# A β-strand minibinder against a gammaproteobacterial epimerase

## The starting design

The starting design is a 77-residue minibinder that lays its β-strands across a largely helical surface of an epimerase from Gammaproteobacteria. The structures and binding outcomes described here are all computed, with no experimental measurement behind them.

Target sequence: MKILVTGGNGFTGKYVVSAFEAAGYQVLVGVRSTPVLDKEVLFNILNKDSLCETLLKYRPDGIIHLAGSAFVGEGDSSVFYLNNTVGTLNLIEAIKLSGIDIKKVIVSSSANIYGNPTVSTIDESIEPIPVNHYASSKLAMESMLKGWYSQIPVIVTRPFNYTGVGQGINFLVPKIVSHFKRNCDVIELGNIDVERDFSDVSEIATCYLKLFESEHTSTVVNLCSGNSTSLKKIIEDMESISGHRMEVRINPAFVRSNEIKILRGDNAKLRNMINFAPSGILHHTLDKMFNS

Starting binder sequence: MRRYYKLDDNGYYFVTEYDDDGNFYLKVYLVDDYDDDGNPVRRLLIVIFITPKGSLFYFKQDKDGNWYLPYEKEYDV

Here is the predicted structure of the unmutated complex.
């Protein structure tokens, strides 16, 4: 079987590509511009005709759509809607127009779509109320995909927080790890007592593989550990791993007055769909990141 | 009562709604002015309109107030 991964050169994509290759799949990596490596194929989600040509040429059995997951740094907020919403429509329409026999398409949304819910444990029944353009564009994408459920076998994933080797230092956990690797004296953080749901990125990649191999389609599922961990605990783990201690300075600008103390995903649906049994310990992930 | 949800600290808000035919709307507004009574003046900038069958229309308002379909323009890639 042949799998096309959009965003396959990104942080998450590299782990997803590795998981599918280790399972014996031929994996193609969709790139926006001229392919460089043999597994790379031209796949610019903003160019529907080009998508259709590539789909006809390579005829993948499945697509893992991770492209457009970038959270940061756009000068024009409308770019999120173009990349995440319109780009995904282009992909879906290109699949339909090509007429290829596709087993499953898995599209990455985000738990950011939930926003700031009033509950501490979030299942898929919670109404999305996004609080940024990225999450808003993902809500529009999910709403569009619902209209295609009867025509294209689609799973929409809503990953919670995850981390691992190769994650950019603009994210919270890599920022903490980087400060310890550099033996910094001080780190500025917000409320370190809040707890969030963190997964190992390798475990998230395994979820994409198992969801693809499952019989399930045309549904939405959280990807999460179902557990919560505080920033304080992460810092304590890093102190143990590194042998280094630094001053944690609470920056009032990073503290929100209504912040939910414990916020985690409910993974009951995921467990029922793929017999998910999280085995990763965040401490081990942090250890790998520190020594990488 | 229509509820506007904050998107960022730069004055962007959104509303979602379904009409009687099941079409989904996501509308993004900018608040950069207030009227004489102190009420926000909401300028509609982005409309995403999605039919029950998944057809999507994406409209953006330019700086001169003209509506256009950005995905029908050639993208700089």
């Amino acid at each position: 079987m042949k799998i096309l991964v959009t965003g396959g050169n990104g942080f998450t994509g590299k782990y997803v590509v590795s998981a599918f290759e280790a399972a014996g799949y031929q994996v193609l990596v969709g790139v926006r511009s001229t392919p460089v490596l043999d597994k790379e194929v031209l796949f610019n989600i903003l160019n529907k005709d080009s998508l259709c040509e590539t789909l006809l040429k390579y005829r993948p059995d499945g697509i893992i759509h991770l492209a457009g997951s970038a959270f940061v740094g756009e000068g024009d907020s409308s770019v999120f809607y173009l990349n995440n919403t319109v780009g995904t429509l282009n992909l879906i329409e290109a699949i339909k127009l090509s007429g290829i026999d596709i087993k499953k398409v898995i599209v990455s949304s985000s738990a950011n779509i939930y926003g700031n819910p009033t509950v501490s444990t979030i299942d898929e029944s919670i109404e999305p109320i996004p609080v940024n353009h990225y999450a808003s564009s993902k809500l529009a994408m999910e709403s569009m995909l619902k209209g295609w459920y009867s025509q294209i076998p689609v799973i929409v994933t809503r990953p919670f927080n995850y981390t691992g080797v190769g994650q950019g230092i603009n994210f919270l956990v890599p920022k903490i790890v980087s400060h310890f690797k550099r033996n910094c004296d001080v780190i500025e953080l917000g409320n370190i007592d809040v707890e969030r749901d963190f997964s190992d990125v390798s475990e998230i990649a395994t979820c994409y593989l198992k969801l693809f191999e499952s019989e399930h389609t045309s549904t939405v599922v959280n990807l999460c550990s179902g557990n919560s961990t505080s920033l304080k605990k992460i810092i304590e783990d890093m102190e143990s791993i590194s042998g280094h201690r630094m001053e944690v300075r609470i920056n009032p600008a990073f503290v929100r007055s209504n912040e939910i103390k414990i916020l985690r995903g409910d993974n009951a649906k995921l467990r029922n769909m793929i017999n998910f049994a999280p085995s990763g310990i965040l401490h081990h992930t942090l250890d790998k990141m520190f020594n990488s | 009562m229509r509820r506007y949800y904050k998107l960022d600290d730069n004055g962007y808000y959104f509303v979602t709604e379904y009409d009687d035919d099941g079409n989904f709307y996501l509308k993004v507004y900018l608040v950069d002015d207030y009227d004489d009574d102190g009420n926000p003046v909401r300028r509609l900038l982005i409309v995403i309109f999605i039919t029950p069958k998944g057809s999507l229309f994406y409209f953006k308002q330019d700086k001169d107030g003209n509506w256009y379909l950005p995905y029908e323009k050639e993208y700089d890639v």

Binder strands 1 and 2 meet the target loop running from Ile129 to Asn132 and the adjoining His133. Strands 3 to 5 present Phe24, Leu26, Val28, Ile46, Ile48, Ile50, Leu56 and Tyr58 to a helical face that includes target Tyr81, Thr85, Ser136, Ala140 and Met144. Binder Lys60 forms a salt bridge with target Asp76.

All edits are in the binder. Each mutant is compared with the parent sequence, meaning the best design at that point, and its edits are dropped unless stated otherwise.

## The target loop and adjoining helices

Substituting leucine 7 to alanine and isoleucine 50 to lysine is predicted to reduce affinity sharply. No reliable pose emerges. In the parent sequence, binder Leu7 rests on target Asn132 and His133 and shares a backbone hydrogen bond with Asn132, while Ile50 lies against target Ala140, Ser143 and Met144. Alanine offers less packing surface and lysine brings a charge to a mostly nonpolar patch, so either edit could be responsible.

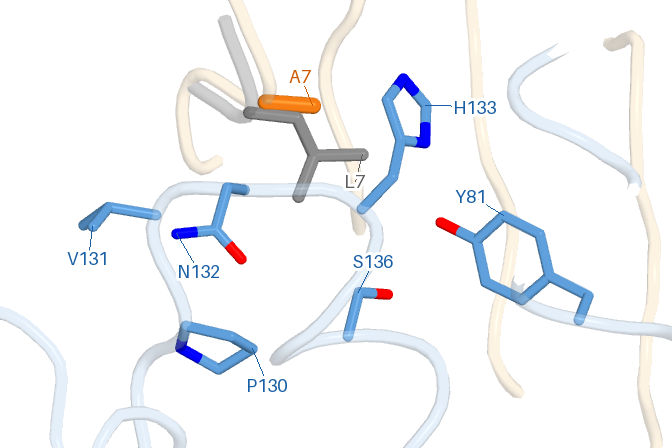
Leucine 7 to alanine, overlaid on the parent pose near target Asn132 and His133, with the old side chain gray, the new one orange and target residues blue. Only one of the repeated predictions is pictured each time, with dashes for its possible hydrogen bonds; some don't hold up in repeat predictions, and the text doesn't count them.

With lysine 6 to tyrosine and tyrosine 58 to phenylalanine, predicted affinity improves. Binder Lys6 only grazes target Pro130 and Val131, whereas Tyr6 packs against Val131, plausibly because a ring offers a broader nonpolar surface. Binder Phe58 gives up the hydrogen bond to the target Ser78 backbone and the contact with Val86, but packs on Ser78, Tyr81 and Leu82.

The pose also shifts. Binder Arg2 forms a salt bridge with target Glu127, and Tyr4 settles on Glu127 and Ile129. Binder Tyr5, Leu7 and Phe14 lose their packing on target Ile129, Asn132 and Pro130, respectively. The gain cannot be assigned to one edit, and both enter the parent sequence.

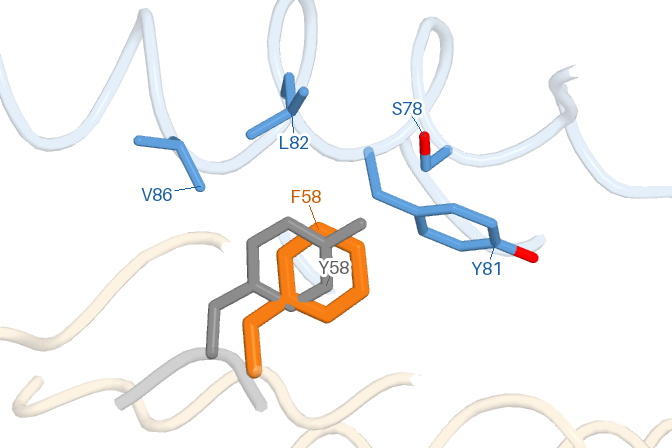
Tyrosine 58 to phenylalanine, with target Ser78, Tyr81, Leu82 and Val86.

Calculations indicate that tyrosine 6 to lysine, together with phenylalanine 14 to tyrosine, disfavors complex formation. Binder Lys6 still reaches target Val131. Tyr14 keeps the packing on target Val131, Asn132, His133 and Ser136, and adds contact with Pro130 and a hydrogen bond to the His133 backbone. However, binder Thr16 leaves target Pro130 and Phe24 leaves target Ala140. Those losses, or the missing ring at position 6, may outweigh the new bond.

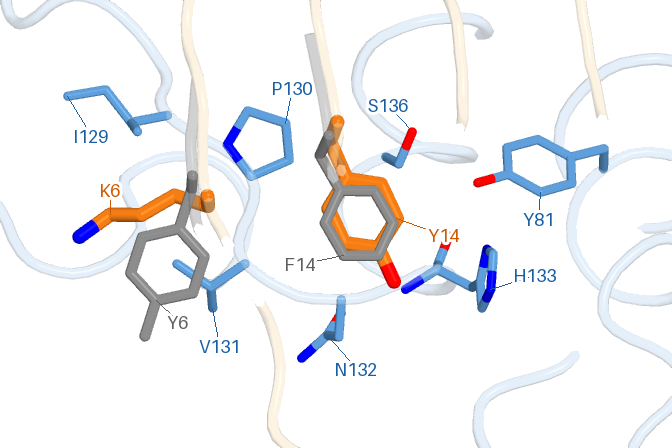
Phenylalanine 14 to tyrosine and tyrosine 6 to lysine, with target Pro130, Val131, His133 and Ser136.

Changing tyrosine 4 to methionine and phenylalanine 14 to tyrosine is expected to leave an about equally good binder. Binder Met4 covers target Glu127 and Ile129 as the ring does, and Tyr14 again bonds to the target His133 backbone. Since Tyr14 is tolerated here, the preceding decline more likely comes from Lys6, although neither mutant tests an edit alone.

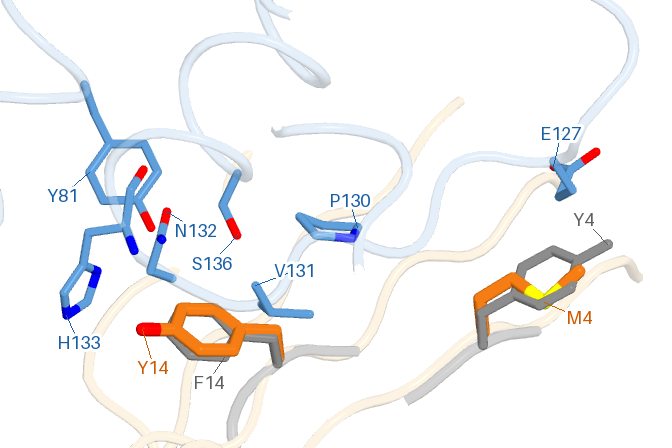
Phenylalanine 14 to tyrosine and tyrosine 4 to methionine, with target Glu127, Val131 and His133.

## Strand 4 and the margins of the interface

Substituting isoleucine 48 to phenylalanine and lysine 73 to asparagine greatly lowers predicted affinity. Binder Ile48 spans target Tyr81 and Ala140, while Phe48 keeps Tyr81 but trades Ala140 for Thr85. Binder Leu56 gains target Met144, but Phe24 loses Ala140 and Leu26 loses Tyr81, suggesting that the larger ring disturbs its neighbors. Binder Asn73 makes no lasting contact, giving up the lysine's salt bridge with target Glu93, its packing on Leu89 and its proximity to the like-charged Lys48.

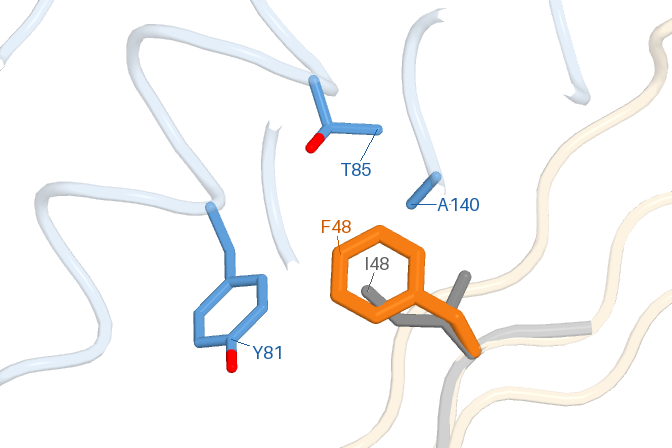
Isoleucine 48 to phenylalanine, with target Tyr81, Thr85 and Ala140.

After arginine 2 to isoleucine and tyrosine 4 to leucine, computed affinity falls steeply. The complex has no dependable pose. Isoleucine cannot replace the salt bridge from binder Arg2 to target Glu127, and leucine may cover target Glu127 and Ile129 less well than Tyr4. The tolerance for methionine at position 4 casts suspicion on the lost charge, though branched leucine need not fit where flexible methionine does.

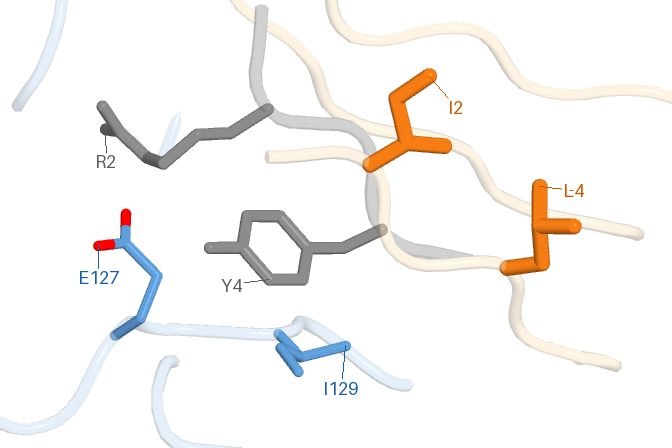
Tyrosine 4 to leucine and arginine 2 to isoleucine, overlaid on the parent pose beside target Glu127 and Ile129.

In the calculations, tyrosine 12 to methionine with glutamate 74 to leucine disfavors the complex. Binder Tyr12 packs against target His133, which Met12 only brushes. Leu74 reaches target Leu82, where the glutamate has no stable partner. Meanwhile, the links from binder Arg2 to target Glu127, Asp9 to target Ser257 and Phe24 to target Ala140 disappear. The new nonpolar contact apparently fails to offset these losses and the reduced cover on His133.

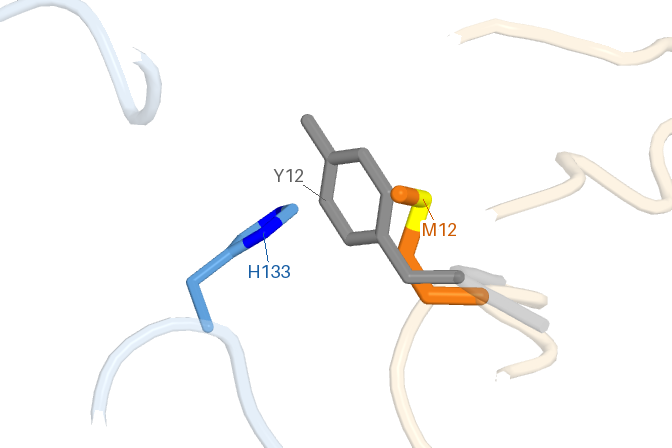
Tyrosine 12 to methionine, with target His133.

Changing glutamate 17 to valine and glycine 54 to leucine is expected to give a far weaker binder. No credible pose is found. Binder Glu17 has no steady contact to lose, but Gly54 sits just off target Leu89, Met144, Gly147 and Trp148. Leucine may crowd that surface or strain a backbone shape that suits glycine. An effect of Val17 on the binder's fold is also possible.

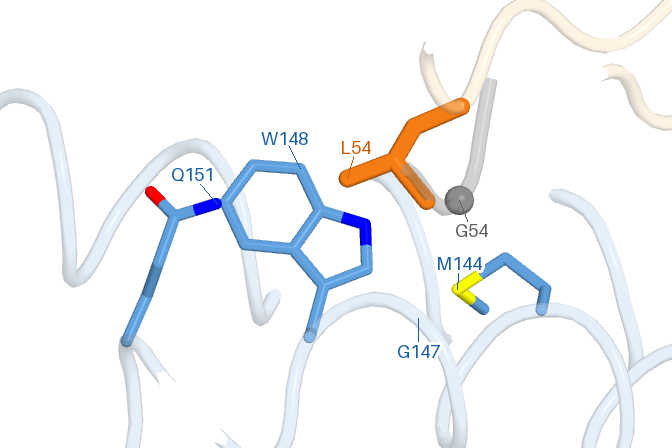
Glycine 54 to leucine, with target Met144, Gly147 and Trp148.

Substituting tyrosine 5 to glutamate and asparagine 10 to aspartate enhances predicted affinity. Binder Tyr5 only skims target Ile129, and Glu5, Asn10 and Asp10 all lack persistent target contacts. Nearby, binder Asp9 gains a hydrogen bond to the target Ser257 backbone. The edits may act indirectly, through loop shape or charge, but their own contacts do not explain the result. Both join the parent sequence.

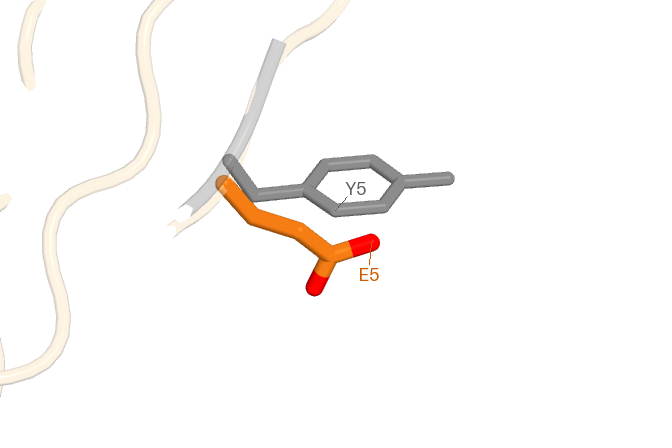
Tyrosine 5 to glutamate, with no target residue near enough to be drawn.

## The helical face around target Tyr81 and Met144

With lysine 53 to proline and phenylalanine 58 to tyrosine, predicted affinity is greatly reduced. Binder Pro53 loses the lysine's faint contact with target Gly147 and Trp148, and Tyr58 does not maintain the phenylalanine's packing on target Tyr81 and Leu82. Binder Tyr18 gains target Glu127, but Leu56 leaves target Thr85 and Asp9 loses its bond to the target Ser257 backbone. Tyrosine 58 packs in the starting design, so its hydroxyl is not inherently excluded. It may suit the shifted pose less well, or proline may distort the loop before strand 5.

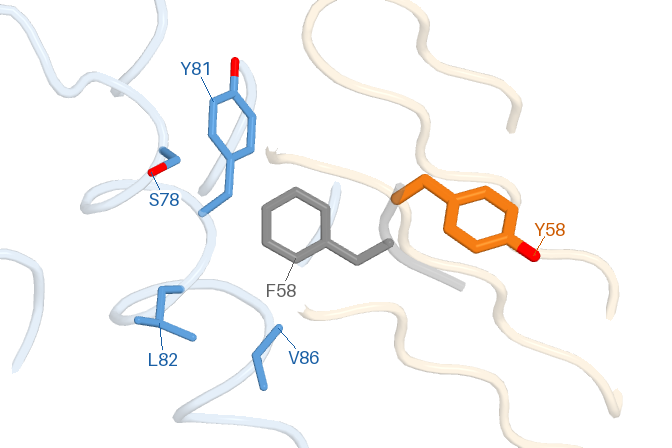
Phenylalanine 58 to tyrosine, with target Ser78, Tyr81, Leu82 and Val86.

Calculations indicate that isoleucine 50 to leucine with leucine 56 to isoleucine strongly disfavors complex formation. Binder Leu50 retains target Ser143 and Met144 but loses Ala140. Binder Ile56 retains target Leu89 but loses Thr85 and Val86. These residues are isomers, so the result suggests that the position of the side-chain branch matters on this face.

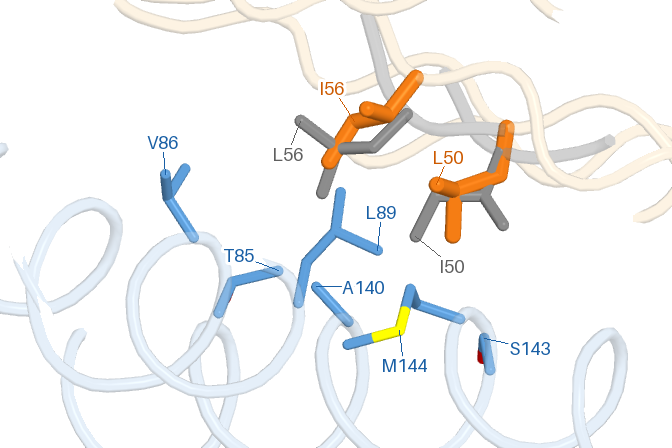
Isoleucine 50 to leucine and leucine 56 to isoleucine, with target Thr85, Val86, Leu89, Ala140 and Met144.

Changing leucine 26 to glutamine and isoleucine 50 to glutamate is expected to weaken binding severely. The mutant has no well-defined pose. In the parent sequence, binder Leu26 lies on target Tyr81 and Ser136, and Ile50 covers the target's Ala140 patch. Burying an amide and a carboxylate there would probably cost their hydration with little return.

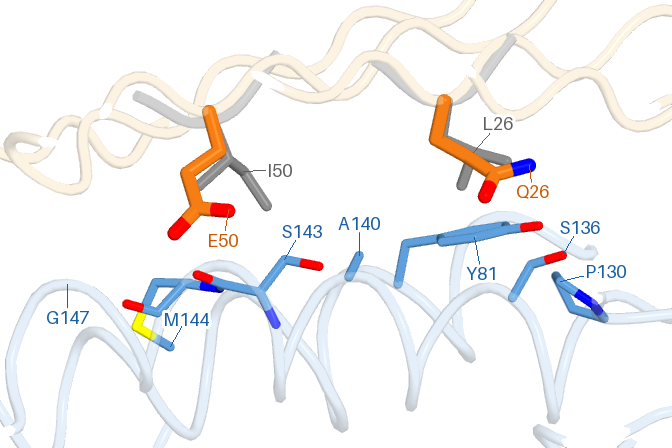
Isoleucine 50 to glutamate and leucine 26 to glutamine, overlaid on the parent pose near target Tyr81, Ser136, Ala140 and Met144.

Substituting tyrosine 6 to tryptophan and isoleucine 50 to lysine reduces predicted affinity by a wide margin. The pose is again unresolved. Binder Tyr6 at this stage packs on target Val131 and Asn258 and hydrogen-bonds to Asn258, an arrangement that bulkier tryptophan may not reproduce. Every mutant with a charge at position 50 lacks a reliable pose, which implicates the lysine without clearing the tryptophan.

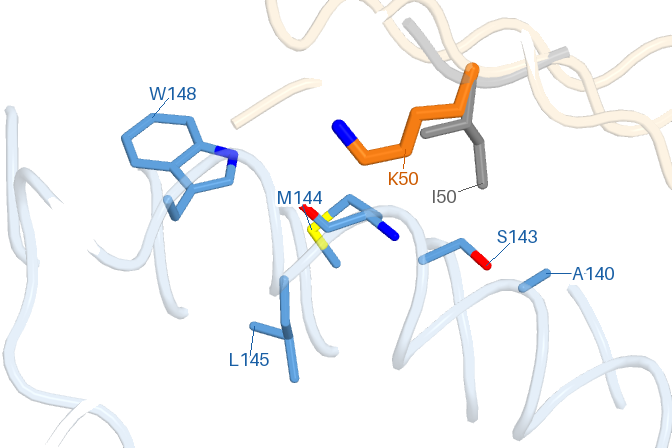
Isoleucine 50 to lysine, overlaid on the parent pose near target Ala140, Ser143 and Met144.

After valine 28 to isoleucine and isoleucine 50 to phenylalanine, modelled affinity is much lower. Binder Ile28 turns a marginal contact with target Tyr81 and His133 into real packing. Phe50 keeps target Ala140 and Met144 but exchanges Ser143 for Thr85. Binder Thr16 moves from target Pro130 to Leu139, Leu26 loses target Tyr81, and Leu56 loses target Thr85. The added bulk seems to displace neighbors. Across all its replacements, position 50 appears to need isoleucine's shape as well as its nonpolar character, although each comes with a second edit.

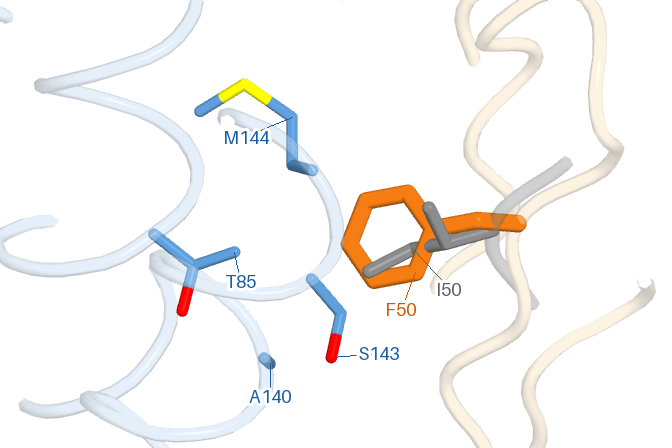
Isoleucine 50 to phenylalanine, with target Thr85, Ala140, Ser143 and Met144.

## Strand 6 and the rim

In the calculations, phenylalanine 59 to tyrosine with lysine 73 to proline is roughly neutral toward complex formation. Neither ring at binder position 59 engages the target steadily. Pro73 gives up the salt bridge and packing with target Glu93, but also removes a positive charge near target Lys48, and these effects may cancel. This tolerance suggests that Phe48 is the more damaging edit in the earlier mutant with Asn73.

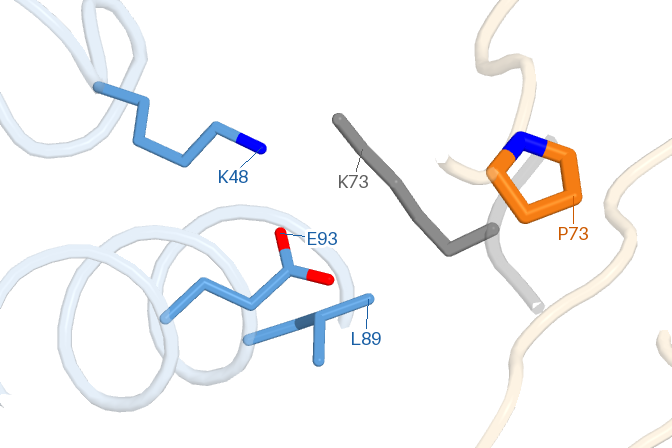
Lysine 73 to proline, with target Lys48, Leu89 and Glu93.

Changing aspartate 8 to asparagine and proline 70 to valine is expected to give a stronger binder. Binder Asp8 hardly meets target Val131, whereas Asn8, whose amide can donate a hydrogen bond, bonds to that residue's backbone. Binder Val70 packs against target Leu82, where the proline has no lasting contact. Binder Tyr6 and Tyr71 gain hydrogen bonds to target Asn116 and Asn90, respectively. Binder Phe58 regains packing on target Ser78, while Lys60 loses its hydrogen bond to that serine. Either edit may contribute, and both are kept.

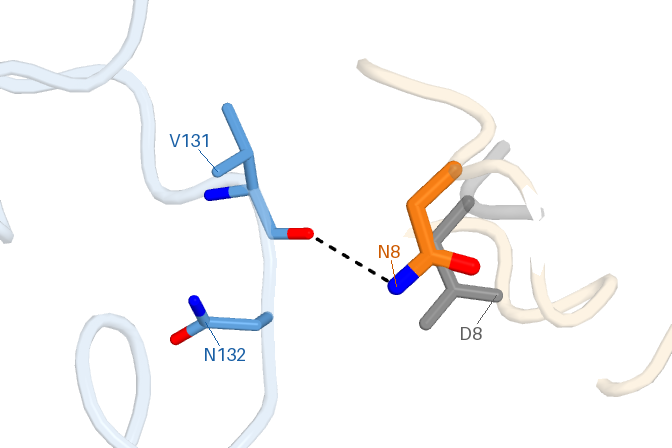
Aspartate 8 to asparagine, with target Val131 and Asn132.

## The resulting design

This last mutant is the best overall, with a confidently modelled interface and much better predicted binding than the starting design. Its new residues are Glu5, Tyr6, Asn8, Asp10, Phe58 and Val70.

Final binder sequence: MRRYEYLNDDGYYFVTEYDDDGNFYLKVYLVDDYDDDGNPVRRLLIVIFITPKGSLFFFKQDKDGNWYLVYEKEYDV

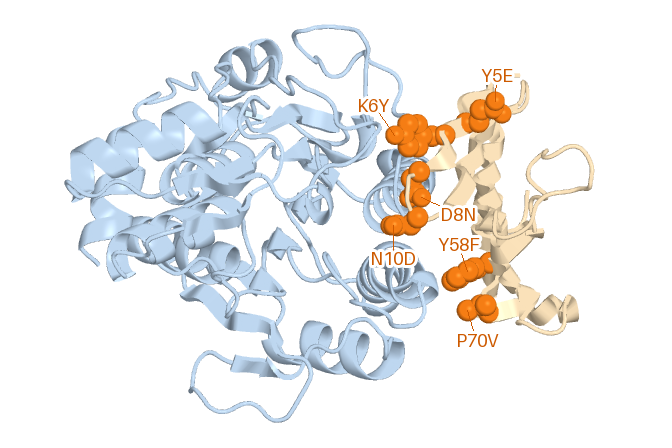
The final complex, with the target pale blue, the binder pale orange and the side chains that differ from the start as orange spheres.

## What this target wants from a binder

On the target's helical face, the predictions favor closely fitted nonpolar side chains. Binder Leu26, Ile46 and Ile48 meet target Tyr81, and Phe24 and Ile50 cover the patch around target Ala140 and Ser143. Binder Leu56 lies on target Thr85, Val86 and Leu89, while Phe58 and Val70 meet target Leu82.

Along the target's loops, they favor a mix of rings and polar partners. Binder Arg2 pairs with target Glu127, tyrosine or methionine serves at position 4, and Tyr6 rests on target Val131. Binder Tyr12 and either phenylalanine or tyrosine at 14 cover target His133. Binder Asn8 and Asp9 bond to the backbones of target Val131 and Ser257. Elsewhere on the rim, binder Lys60 pairs with target Asp76, and Tyr71 and Tyr75 bond to target Asn90 and Glu93, while the Lys73 salt bridge appears dispensable.

Because every mutant combines edits, the cautions are inferences. The predictions argue against charge or polarity at binder positions 26 and 50, larger rings at 48 and 50, altered branching at 50 and 56, bulk at 54, proline at 53, and loss of the charge at 2 or the rings at 6 and 12. Above all, they favor adding contacts at the rim while leaving the central packing intact.